Q: What surface does this nanobody cover on its target, the Asp23/Gls24 family envelope stress response protein from Microbacterium sp.?

The target sequence is: MSDLEPLARRVDDALRAVDGVVDVYAARPLAARVLRTTLDADAPLSAVTENTDGLTVEVSIGVTDASPSVDTARRAAIAVGEALGGTPASLTVRVSRVVRDAGAVGAGGVA

The starting nanobody is: QVQLQESGGGLVQAGGSLRLSCAASGYTSSIDSMGWYRQAPGKEREFVAAILGRNVLIYADSVKGRFTISRDNAKNTVYLQMNSLKPEDTAVYYCAAETRGPDSPKYWGQGTQVTVSS

A: It covers an exposed strand and the helix beside it. Binder CDR2 and the framework just after it form backbone hydrogen bonds with target Leu91, Val93 and Val95. On the helix, binder Phe47 rests against target Val70, while binder Asp32 and Glu98 form salt bridges with target Arg74. Numbering runs sequentially along each chain, without an antibody scheme. Every structure and binding outcome here comes from prediction, with nothing measured.

Q: How does the binder mutant Leu57→Lys/Tyr59→Arg fare?

A: It is expected to hurt badly. The original residues pair with the target strand, and both side chains lie against target Thr92. With two positive charges in their place, no reliable binding arrangement emerges, and neither substitution can be blamed separately.

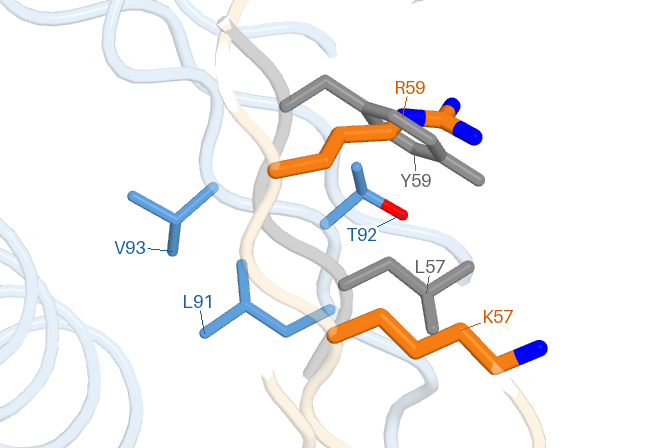
Leu57→Lys/Tyr59→Arg is shown with old side chains in gray, new ones in orange, and target Leu91, Thr92 and Val93 in blue. Here and below, any dashes link polar atoms that lie close in one sampled model; the text goes by what most predictions agree on, which may be fewer bonds.

Q: What about Ile58→Leu alone?

A: This too should hurt a great deal. Binder Ile58 sits between helix and strand, touching target Ala73 and Val93, whereas the mutant cannot be placed with confidence. Leucine is similarly hydrophobic but branches differently, so shape probably matters in this setting.

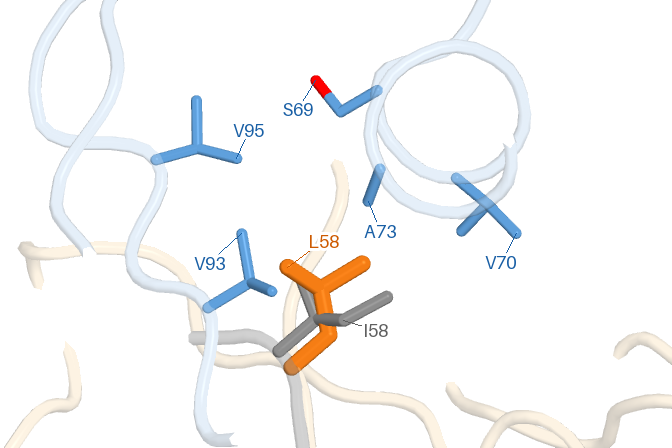
Ile58→Leu is shown near target Val70, Ala73, Val93 and Val95.

Q: And Ala50→Ser/Leu52→Phe?

A: The pair is expected to help, and becomes the best design so far. Binder Ala50 only grazes target Val70, and serine makes no lasting contact. At binder position 52, packing moves from target Arg74 to Ile78. The ring may suit that hydrophobic neighbour, though its effect is not separated from the serine's.

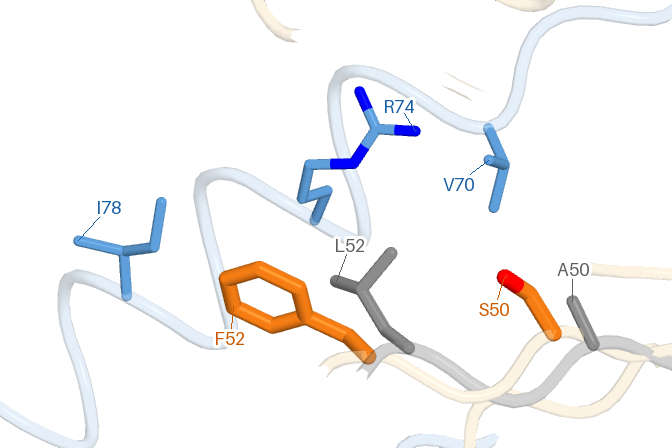
Ala50→Ser/Leu52→Phe appears with target Val70, Arg74 and Ile78.

Q: What does Phe52→Glu do to that design?

A: It is expected to help further, and is carried forward. The contact with target Ile78 gives way to packing and a salt bridge with target Arg74. That charge pairing plausibly outweighs the packing lost elsewhere, between binder Ile58 and target Val93 and between binder Lys64 and target Arg94.

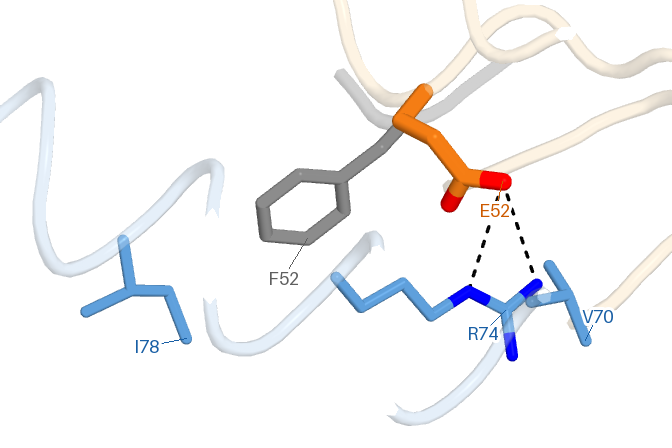
Phe52→Glu is drawn with target Val70, Arg74 and Ile78.

Q: How does Ser33→Thr/Leu57→Asp/Ile58→Leu compare?

A: The prediction is that it hurts severely. Binder position 33 loses its hydrogen bond to target Arg74, and the nanobody binds in a different orientation. Binder Asp57 pairs with target Ala89 and Leu91 instead of Leu91 and Val93, while binder Leu58 meets target Arg74, Ala77, Leu91 and Val93. The slipped strand pairing may be the cost.

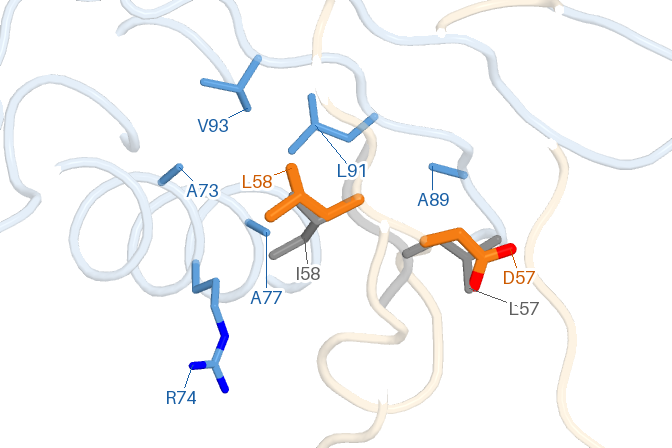
Leu57→Asp/Ile58→Leu is shown near target Arg74, Ala89, Leu91 and Val93, with the old binder laid onto the new pose.

Q: What happens with Val56→Thr/Ile58→Leu/Glu98→Arg?

A: Together they are expected to help, giving a new best design so far. Binder Thr56 lies against target Leu91 as valine does, and binder Leu58 adds target Val93 to the contacts with Ala73 and Arg74. Binder Asn55 trades a hydrogen bond to target Ala89 for packing on Ser90, and binder Asp61 reaches target Val98.

The charges do not explain the gain: binder Arg98 lies against target Arg74 where glutamate makes a salt bridge, and binder Asp103 approaches target Asp71. Better packing may compensate, but since Ile58→Leu alone is expected to hurt the starting design, its value seems to depend on its surroundings.

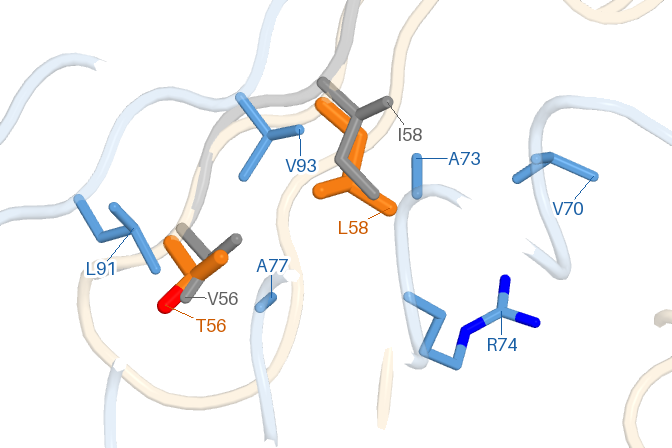
Val56→Thr/Ile58→Leu appears with target Ala73, Arg74, Leu91 and Val93.

Q: With those kept, what does Leu57→Gln do?

A: It is expected to make little difference, so leucine stays. Glutamine preserves the backbone bonds to target Leu91 and Val93 and replaces packing on Thr92 with a hydrogen bond. Elsewhere, binder Arg98 gains a salt bridge to target Asp71, binder Asp103 leaves that same residue, and binder Asp61 loses target Val98. These exchanges may roughly cancel.

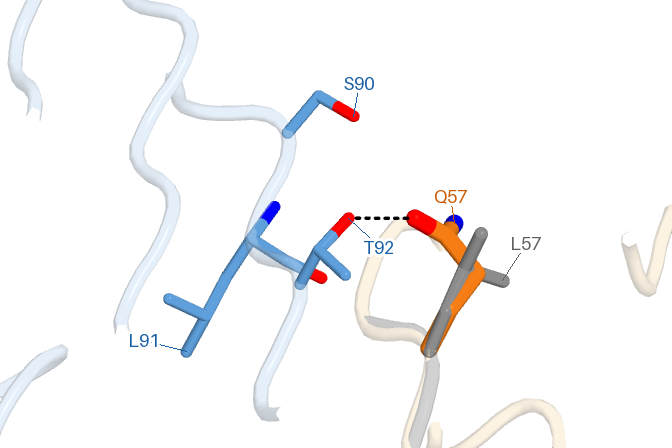
Leu57→Gln is shown beside target Ser90, Leu91 and Thr92.

Q: How about Thr56→Phe?

A: That is expected to hurt greatly. Binder Thr56 fits against target Leu91, but phenylalanine yields no dependable complex. The ring is probably too large for a space that accepts valine or threonine.

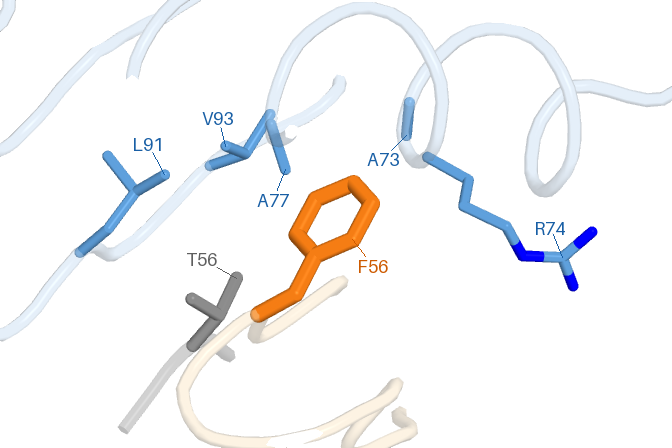
Thr56→Phe is drawn among target Ala73, Arg74, Ala77, Leu91 and Val93.

Q: And Asn55→Tyr/Tyr59→Leu?

A: This mutant should hurt substantially. Both positions keep their backbone bonds, and binder Leu59 still touches target Thr92 and Arg94. However, the nanobody shifts, its position 55 loses target Ser90, and its Asp61 stops packing against target Val95 and Val98. Strand pairing alone appears insufficient.

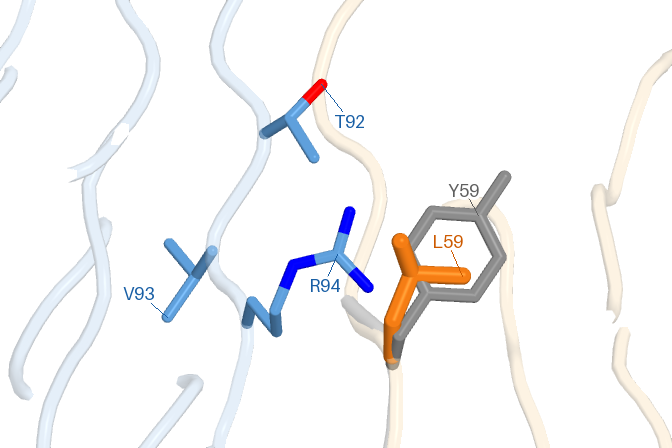
Tyr59→Leu appears beside target Thr92, Val93 and Arg94.

Q: What is the outcome of Leu58→Asn?

A: It is expected to hurt sharply. Binder Leu58 nestles against target Ala73, Arg74 and Val93, and with asparagine the nanobody's placement becomes uncertain. A polar amide likely fits poorly in this largely hydrophobic spot.

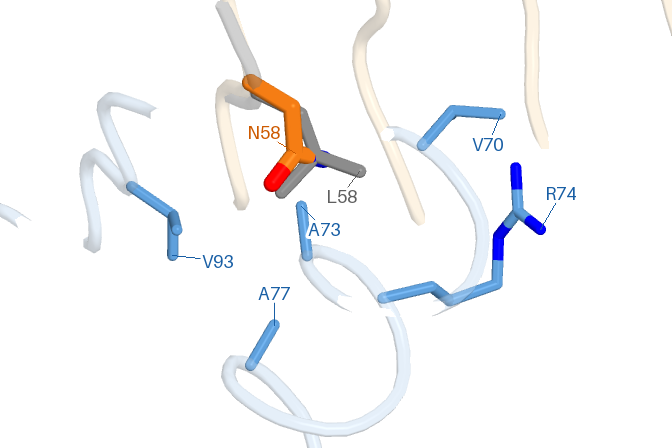
Leu58→Asn is laid onto the earlier design's pose, near target Ala73, Arg74 and Val93.

Q: What about Arg98→Tyr?

A: Tyrosine is predicted to hurt a lot. It removes the like charge that binder Arg98 holds against target Arg74, yet no convincing complex results. Arginine's flexible chain may pack where a ring cannot, but the contacts leave the cause unclear.

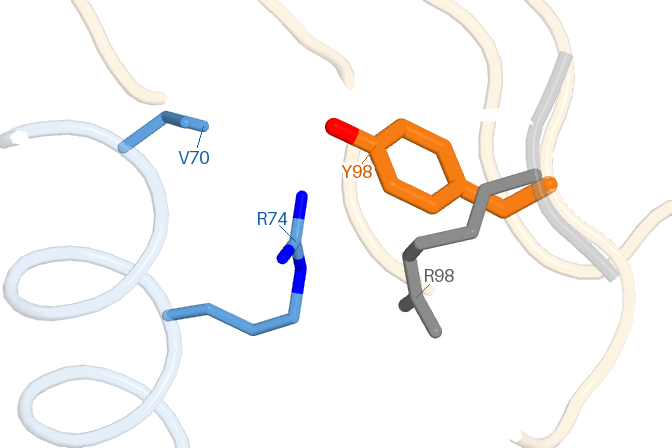
Arg98→Tyr is laid onto the earlier design's pose, beside target Val70 and Arg74.

Q: How does Thr56→Arg do?

A: It should hurt severely. A long, charged side chain replaces the compact one touching target Leu91, and no trustworthy arrangement is found. As with phenylalanine, limited room is a likely reason.

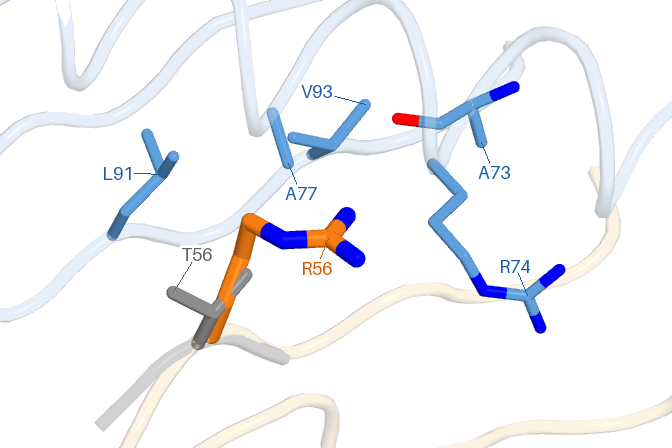
Thr56→Arg is overlaid on the earlier design's pose, with target Ala77, Leu91 and Val93.

Q: And Tyr59→His?

A: Histidine is expected to hurt heavily. The backbone bonds to target Val93 and Val95 survive, as does contact with Arg94, but packing against Thr92 disappears. The smaller ring apparently cannot cover both target side chains as tyrosine does.

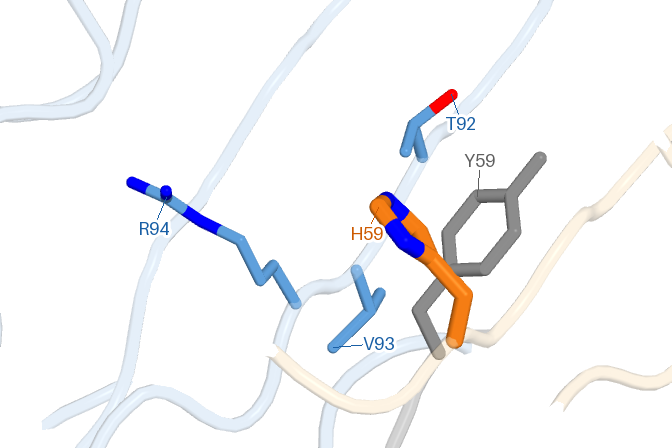
Tyr59→His is shown with target Thr92, Val93 and Arg94.

Q: What comes of Asn55→Glu/Arg98→Asn/Asp103→Gln?

A: The combination is expected to hurt. Binder Glu55 keeps the old contacts and adds a hydrogen bond to target Ser90, and binder Gln103 removes a like charge near target Asp71. Binder Asn98, though, has no consistent partner. Losing the packing against target Arg74 may outweigh the tidier charges, although no substitution is isolated here.

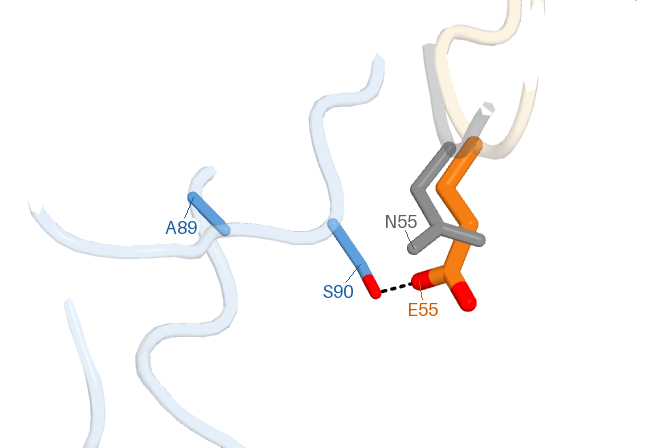
Asn55→Glu appears next to target Ala89 and Ser90.

Q: How does Glu52→Trp/Leu57→Val/Arg98→Trp fare?

A: It is predicted to hurt badly, leaving no reliable model of the complex. Binder Glu52 and Arg98 both engage target Arg74, while binder Leu57 lies on target Thr92. The lost salt bridge and the two bulky rings are plausible causes that cannot be told apart.

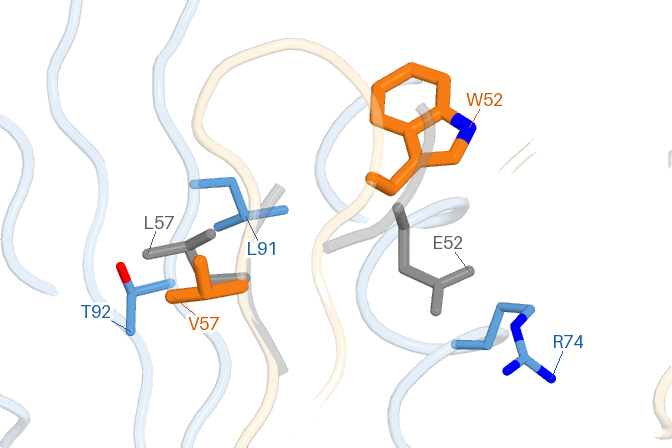
Glu52→Trp/Leu57→Val is laid onto the earlier design's pose, with target Arg74, Leu91 and Thr92.

Q: What about Thr56→Met/Arg98→Met/Asp103→Thr?

A: This is expected to hurt greatly. Binder Met56 reaches beyond target Leu91 to Ala77, Val80 and Ala89, binder Met98 still touches target Arg74, and binder Thr103 hydrogen-bonds to target Asp71 and Arg74. But the nanobody moves: its Asn55 switches backbone partner from target Leu91 to Ala89, and its Leu57 leaves target Thr92, which binder Lys64 now touches. The added contacts seem not to repay the disturbed strand.

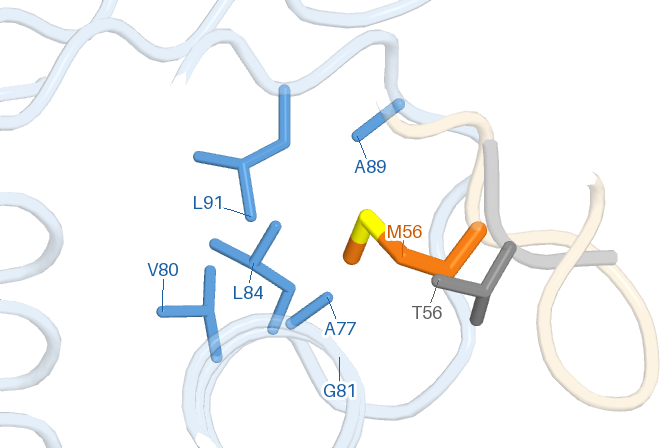
Thr56→Met is shown near target Ala77, Val80, Ala89 and Leu91, with the old binder laid onto the new pose.

Q: And Tyr59→Trp?

A: Tryptophan should hurt a great deal. Like histidine, it keeps the backbone bonds and target Arg94 but loses target Thr92. Binder Asp61 also stops packing against target Val95 and Val98. Since smaller and larger rings both fall short, tyrosine's particular shape seems to matter.

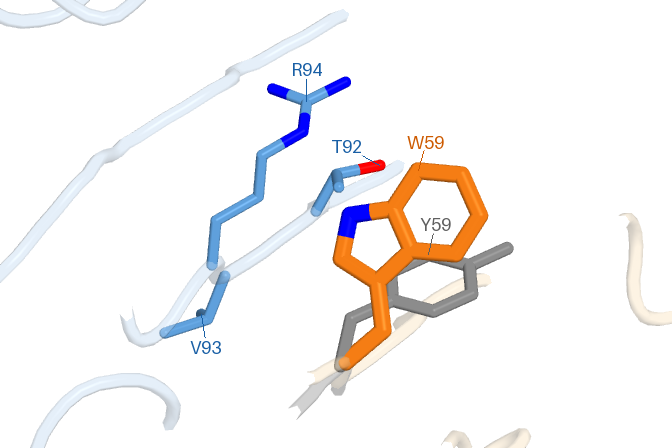
Tyr59→Trp is drawn beside target Thr92, Val93 and Arg94.

Q: Which design is best overall?

A: The one carrying Ala50→Ser/Leu52→Glu/Val56→Thr/Ile58→Leu/Glu98→Arg. Together these are expected to help greatly relative to the start, and the interface is predicted with confidence.

Its sequence is: QVQLQESGGGLVQAGGSLRLSCAASGYTSSIDSMGWYRQAPGKEREFVASIEGRNTLLYADSVKGRFTISRDNAKNTVYLQMNSLKPEDTAVYYCAARTRGPDSPKYWGQGTQVTVSS

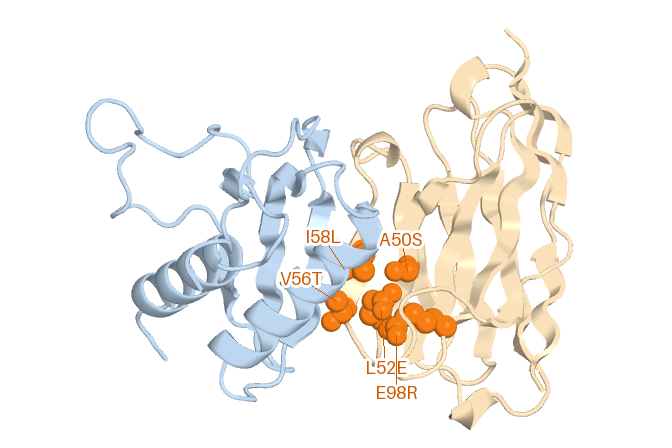
The whole final complex shows the target in pale blue and the binder in pale orange, with side chains that differ from the start as orange spheres.

Q: What does this target want from a binder?

A: The predictions favor a binder whose positions 55, 57, 59 and 61 pair through their backbones with target Leu91, Val93 and Val95. Along that stretch, they prefer a compact side chain such as threonine at binder position 56, a hydrophobic one at 58, and tyrosine at 59 to span target Thr92 and Arg94. The choice of leucine or isoleucine at 58 appears to depend on the other substitutions, while 57 accepts leucine or glutamine.

On the helix, the favored design keeps binder Phe47 against target Val70 and meets target Arg74 with a salt bridge from binder Glu52 and packing from binder Arg98, despite the like charge. The predictions disfavor bulky residues at binder position 56, asparagine at 58, histidine or tryptophan at 59, tyrosine at 98, and combinations that gain contacts while pulling the strand out of alignment.